# Side-chain swaps in a minibinder for YabP

A leucine sits in a loop just past the end of a strand in the sporulation protein YabP from Eubacteriales, its greasy side chain next door to a charged glutamate. It belongs to the site where an 89-residue helical minibinder was modelled. Nothing here was measured in an experiment: structures and binding effects alike are computational predictions.

Target sequence: MEEKVVNISHKLILDNRKEASVTGVKDVISFDEKEILLQTADGKLQIRGSGLHVKGLNLEKGEAALAGHVDSLVYLSKDSPRKEEPLFTRLFR

Starting binder: SEVERLDREIRGLLREVRRLIDRAAREVRRPGSPLGRRVRMAARFLAVLRRNHRRIMENITPGSVDALKLVRRALLELREQVKEIIRRA

At the start, binder R38, M41 and Q81 all leaned on that leucine, the target's L59. Binder F45 and V48 covered other hydrophobic residues, while R44 and R88 formed salt bridges to target D27 and E60, respectively. A script chose the swaps, and each mutant was compared with the parent sequence, meaning the best design up to that point. Every swap was in the binder.

## A25L and V48M

The binder with A25L and V48M was a weaker predicted hit than the parent sequence. Position 25, on helix 1, made no lasting target contact either way. On helix 2, M48 kept valine's contact with target F31 and also reached V54, but binder R44 lost its packing against target V28. That loss may have mattered, though neither swap was tested alone.

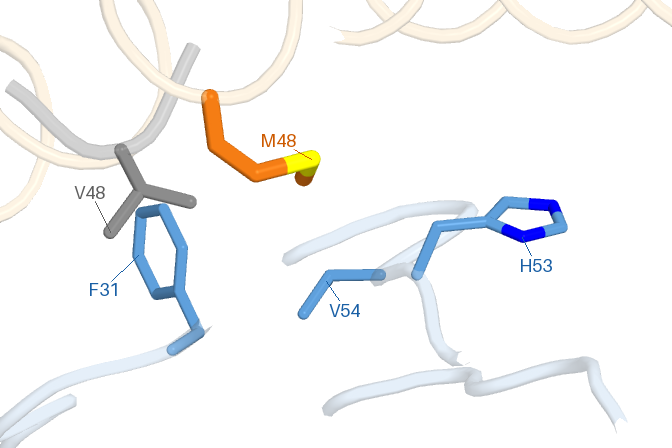
V48M beside target F31, H53 and V54, with the old side chain in gray, the new one in orange and target residues in blue. Only one of the repeated predictions is pictured each time, with dashes for its possible hydrogen bonds; the description keeps to bonds found in a majority of the models.

## R44M and E77K

For the R44M and E77K mutant, expected binding was far weaker than the parent sequence's. R44, on helix 2, had paired with target D27 and rested on V28, whereas E77, on helix 3, had no regular partner. The mutant could not be placed reliably on the target. Methionine cannot form a salt bridge, which is one plausible contributor.

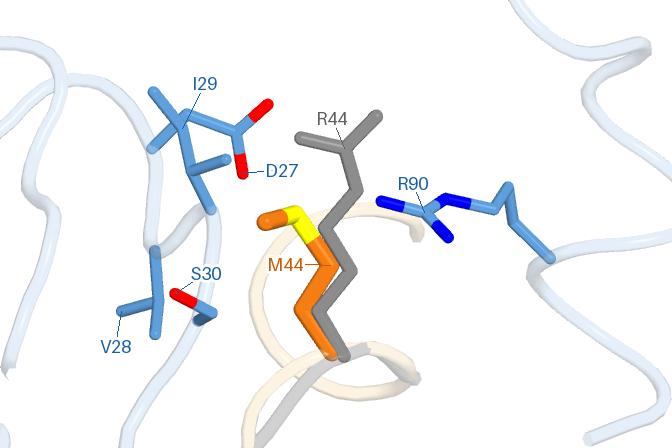
R44M near target D27, V28 and I29, with the mutant laid onto the earlier design's pose.

## A74N

With A74N, predicted binding improved, and this mutant became the parent sequence. The alanine on helix 3 had made no steady contact, but asparagine hydrogen-bonded to the backbone of target V54, and the binder shifted position. An amide can satisfy an exposed backbone group on a strand, which probably explains the gain.

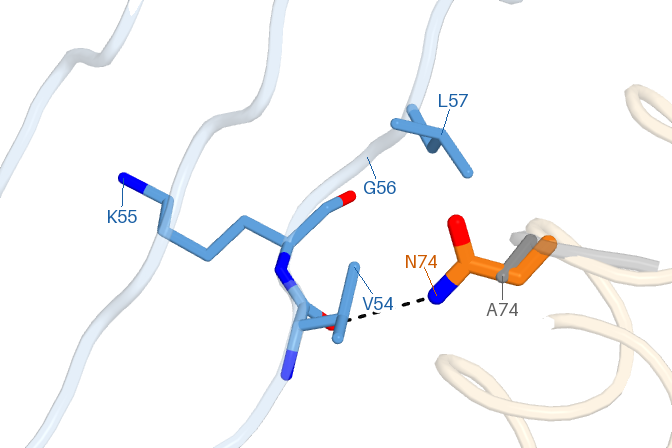
A74N alongside target V54, K55, G56 and L57.

## M41Q and R51K

Making M41Q and R51K on helix 2 sent predicted binding sharply down. M41 had lain against target D27 and L59; glutamine kept D27 and bonded to the backbone of K26, but left L59. Position 51 only grazed target D32 either way.

Binder R38 and Q81 also lost their packing on target L59, while binder R55 gained a salt bridge to target E33. The new polar contacts apparently could not make up for uncovering the leucine.

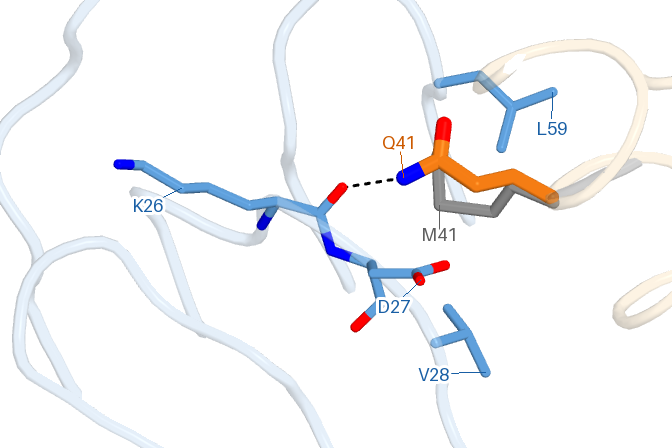
M41Q with target K26, D27, V28 and L59, the old binder laid onto the new pose.

## N74W and Q81T

The N74W and Q81T mutant was a large predicted regression from the parent sequence. Both helix 3 amides had bonded to the target's backbone, N74 at V54 and Q81 at L57 and L59. No dependable bound structure emerged. Tryptophan may have been too bulky and threonine too short, but their effects could not be separated.

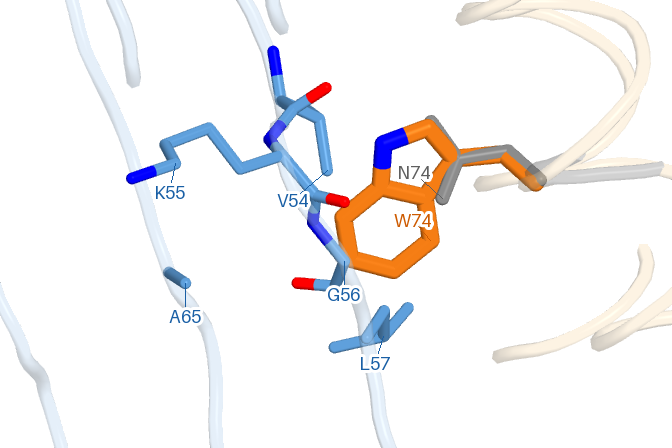
N74W near target V54, K55, G56 and L57, with the mutant superimposed on the earlier design's pose.

## R44M

The binder with R44M alone was a weaker predicted hit than the parent sequence. Arginine had formed a salt bridge with target D27 and engaged I29 through both packing and a backbone hydrogen bond. Methionine simply rested against target V28. Binder R51 picked up a bond to the backbone of target F31, but that seemingly did not replace arginine's polar contacts.

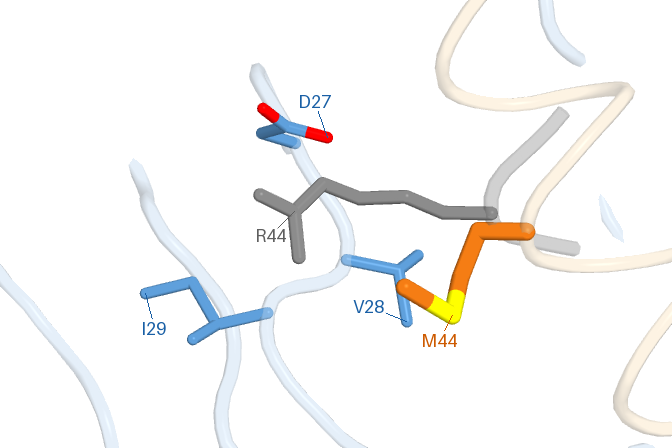
R44M beside target D27, V28 and I29.

## A42S

For the A42S mutant, binding was expected to be weaker than the parent sequence's. Alanine and serine at this helix 2 position both just brushed target L59, so the contacts do not explain the result. Serine's lower preference for helices is one possibility.

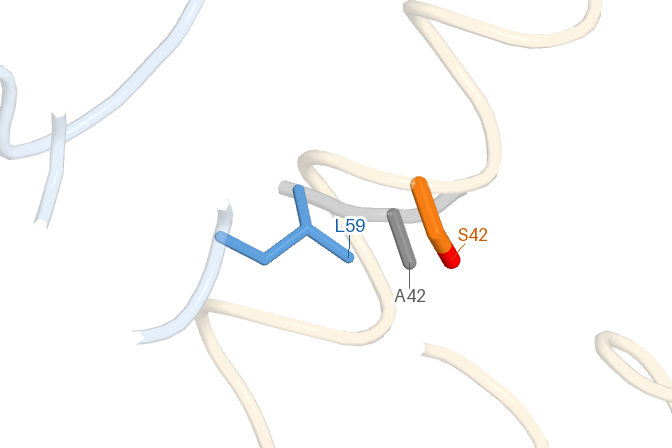
A42S next to target L59.

## A42S and R51M

With A42S and R51M together, modelled binding weakened. Position 42 again only skimmed target L59, while M51 settled against target D32, which arginine had hardly reached. An acidic residue offers methionine little, and since A42S had fared worse alone, the drop need not have come from R51M.

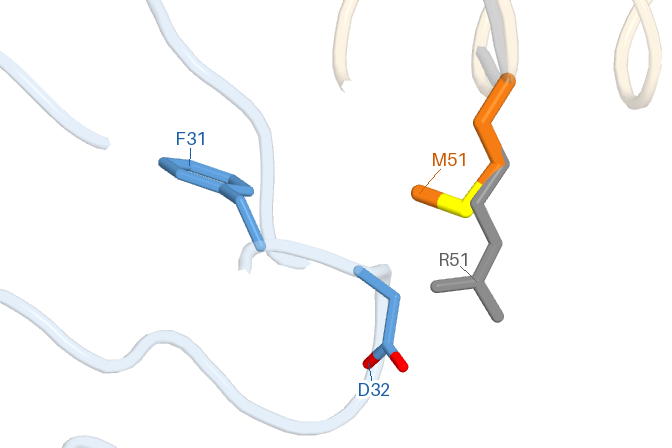
R51M with target F31 and D32, the old binder laid onto the new pose.

## L70E and L78R

Making L70E and L78R lowered predicted binding greatly. On helix 3, L70 had packed against target H53, and L78 had lightly touched target L59. The mutant's placement was too uncertain to read new contacts from. Putting charges in place of two leucines may have disturbed the interface or the binder's own packing.

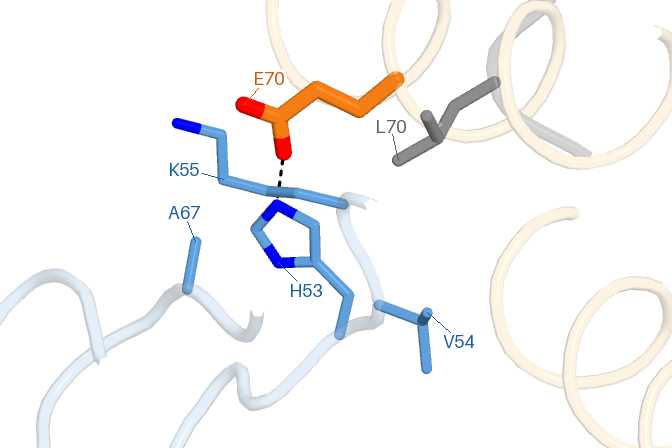
L70E near target H53, V54, K55 and A67.

## R44E

R44E came out as a predicted regression from the parent sequence. Arginine's salt bridge to target D27 and its hold on I29 gave way to glancing contact with D27 and V28. Like charges may have repelled, but neutral methionine had also fallen short here, so losing arginine's interactions is the simpler explanation.

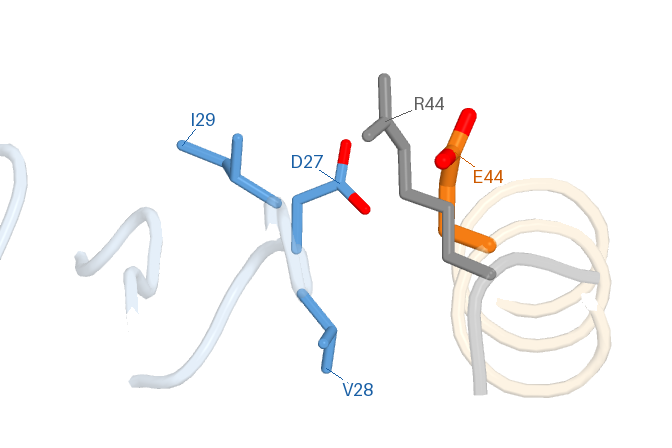
R44E beside target D27, V28 and I29.

## R38L and N52R

The binder with R38L and N52R was a stronger predicted hit, and both helix 2 swaps joined A74N in the parent sequence. L38 packed against target L59 and E60, as arginine had. N52 had lacked a steady partner, whereas R52 formed a salt bridge with target E33. Binder M41 also gained contact with target V25.

Leucine suits a hydrophobic neighbour and arginine an acidic one, so either swap, or both, could have helped.

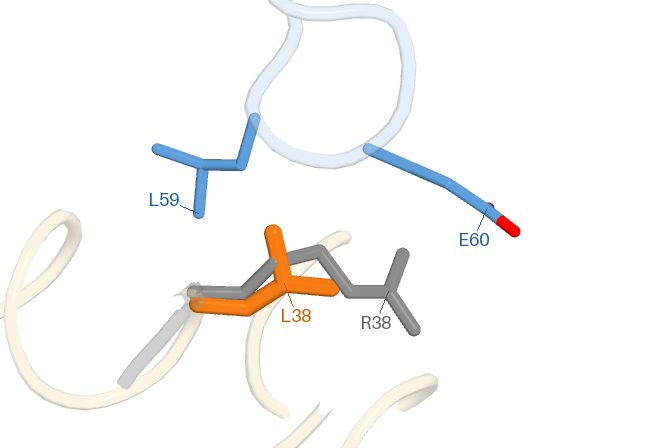
R38L against target L59 and E60.

## F45I and R73A

For the F45I and R73A mutant, expected binding fell far below the parent sequence's. On helix 2, F45 had covered target V54 and L57; isoleucine instead met V28, F31 and L57. On helix 3, alanine gave up R73's hydrogen bond to the backbone of target K55.

The binder shifted, its E77 bonding to the backbone of target L57 while its M41 left target V25 and L57. Losing either the ring or the arginine could have unsettled the fit.

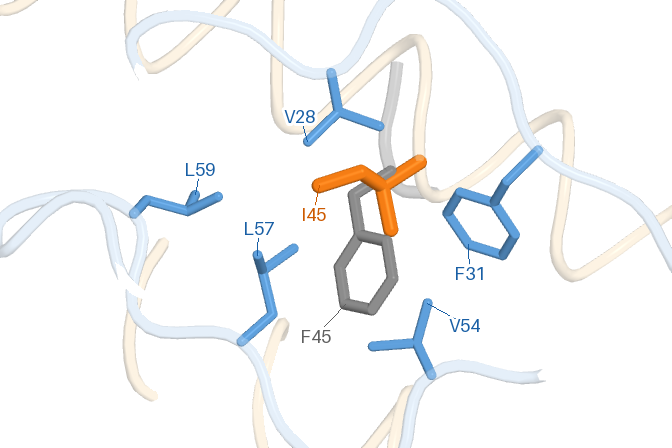
F45I among target V28, F31, V54, L57 and L59.

## Q81M

With Q81M, predicted binding weakened drastically, and the model found no trustworthy arrangement for the pair. Glutamine had bonded to the backbone of target L57 and L59 while lying against L59. Methionine is similar in size but lacks the amide, suggesting that those hydrogen bonds mattered more than filling the space.

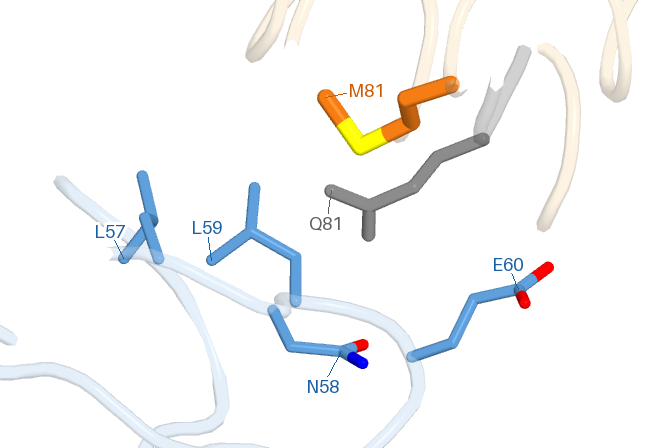
Q81M beside target L57, N58, L59 and E60.

## Q81Y

Making Q81Y also drove predicted binding far down, with no reliable docking to compare against glutamine's hold on target L57 and L59. Tyrosine can hydrogen-bond, but its hydroxyl sits at the end of a large, rigid ring. Together with the threonine and methionine mutants, this pointed to a need for glutamine's particular reach and amide geometry.

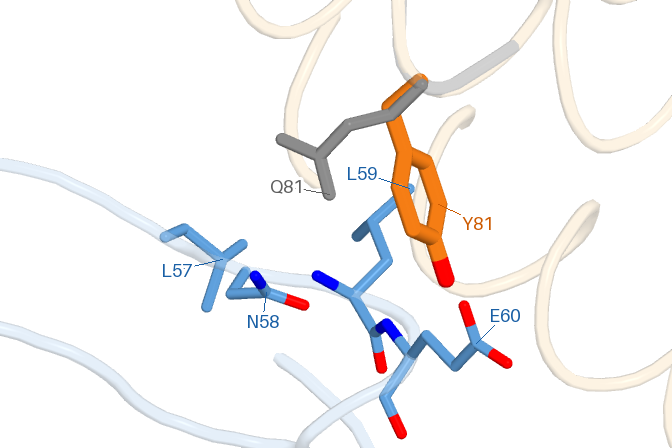
Q81Y near target L57, N58, L59 and E60, with the mutant laid onto the earlier design's pose.

## L38A and R44M

The L38A and R44M mutant was a major step back from the parent sequence in predicted binding. L38 had covered target L59 and E60, but alanine scarcely reached L59. M44 lost the salt bridge to target D27 and only grazed V28, and the binder moved. The drop exceeded that of R44M alone, hinting that bulk at position 38 mattered, although the parent sequences differed.

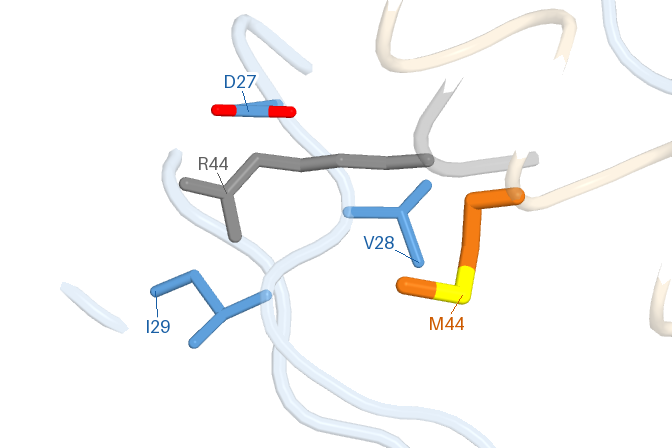
R44M with target D27, V28 and I29.

## R44W and F45M

The binder with R44W and F45M was a far weaker predicted hit than the parent sequence. W44 traded the salt bridge to target D27 for packing against V28 and F31, while M45 kept phenylalanine's partners, target V54 and L57. Binder R40 took up a salt bridge with D27, and binder M41 lost target L57. Keeping the same target residues engaged was apparently not enough once different side chains did the job.

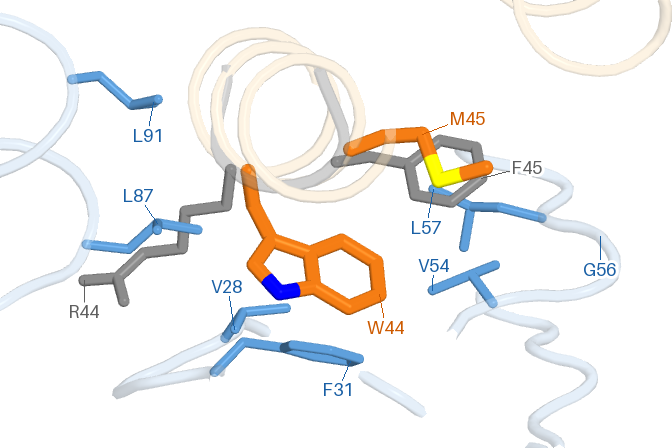
R44W and F45M near target V28, F31, V54 and L57, the old binder laid onto the new pose.

## F45Y and L78P

For the F45Y and L78P mutant, expected binding was much weaker than the parent sequence's. Y45 still covered target V54 and L57, but P78 lost the packing that leucine by now made against target L59. As the binder shifted, its M41 left target V25 and L57, and its R73 released the backbone of target K55. Binder E77 gained contact with target G56 and a backbone bond to L57.

Proline tends to break helices, making damage to helix 3 a likely cause, though tyrosine's share remained unknown.

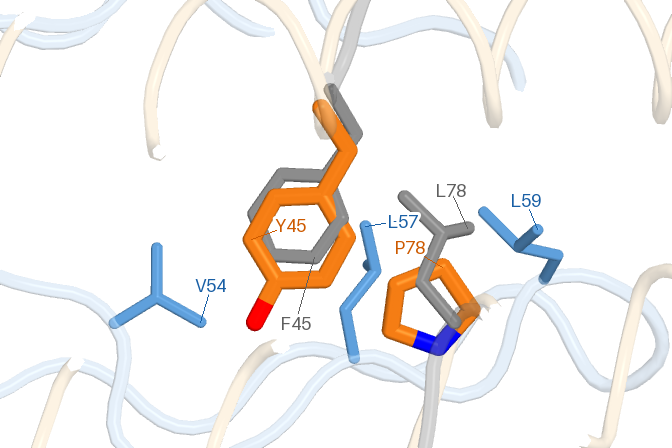
F45Y and L78P beside target V54, L57 and L59.

## D22R and V48Y

With D22R and V48Y, predicted binding improved, and both swaps were kept. On helix 1, D22 had made no steady contact, whereas R22 lay against target F92. Y48 retained valine's contact with target F31 and added both packing and a backbone hydrogen bond at V54.

The binder repositioned, with its R51 bonding to the backbone of target F31 and its R52 meeting target H53. Binder M41 lost target V25 and L57, and binder R44 lost its packing on target D27 but kept the salt bridge. Methionine at position 48 had also reached V54, in a mutant that fared worse, so tyrosine's hydrogen bond may have been useful. Neither was tested alone, however, and R22 could deserve credit too.

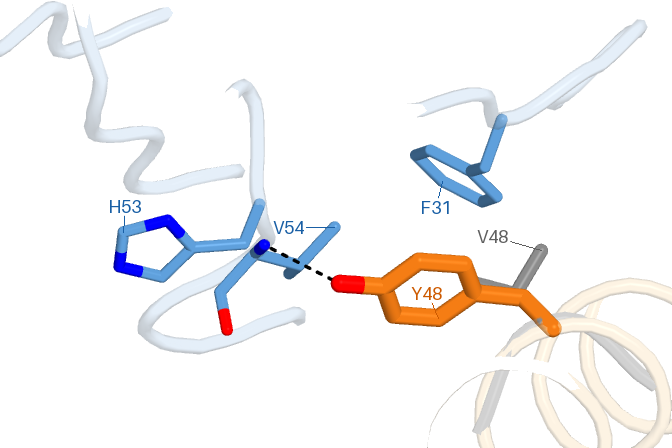
V48Y with target F31, H53 and V54, the old binder laid onto the new pose.

## The design with D22R, R38L, V48Y, N52R and A74N

The best design of the series carried these five swaps. Its predicted binding ranked far above the starting binder's, and its interface was modelled with confidence.

Final binder: SEVERLDREIRGLLREVRRLIRRAAREVRRPGSPLGRLVRMAARFLAYLRRRHRRIMENITPGSVDALKLVRRNLLELREQVKEIIRRA

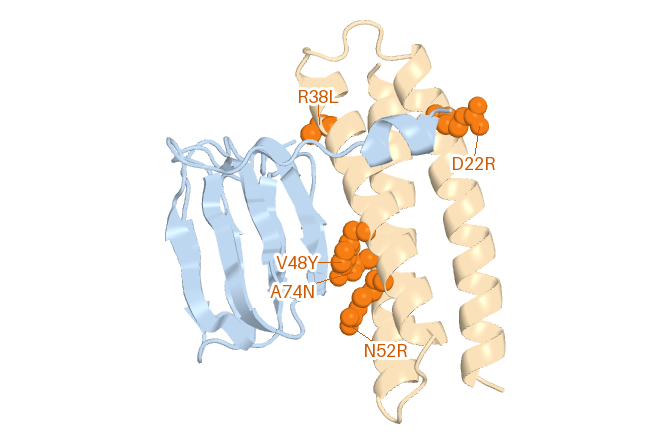
The whole final complex, with the target in pale blue, the binder in pale orange and the side chains that differ from the start as orange spheres.

## What YabP wants from a binder

The predictions favor side chains that hydrogen-bond to the target's backbone from V54 to L59. Binder Q81 looks especially demanding, and asparagine at 74 was the one swap shown to help by itself. Binder Y48 and R73 bond to the same stretch.

They also favor hydrophobic cover from helix 2: aromatic rings at binder positions 45 and 48 over target F31 and V54, with F45 reaching L57, and leucine at 38 and methionine at 41 around target L59. In the final model, binder I21, R22, A43 and A47 extend the packing to the target's helical L87, F88 and F92.

The target's acidic residues are matched by arginines, with binder R40 and R44 pairing with D27, R52 with E33, and R88 with E60. The evidence is clearest for R44, where every mutant with a replacement ranked lower.

The predictions argue against replacing binder Q81 or R44, and against serine at 42. Less certainly, because these swaps came in pairs, they discourage shrinking L38, making M41 polar, removing the ring at 45, and putting charges at 70 and 78 or proline in helix 3.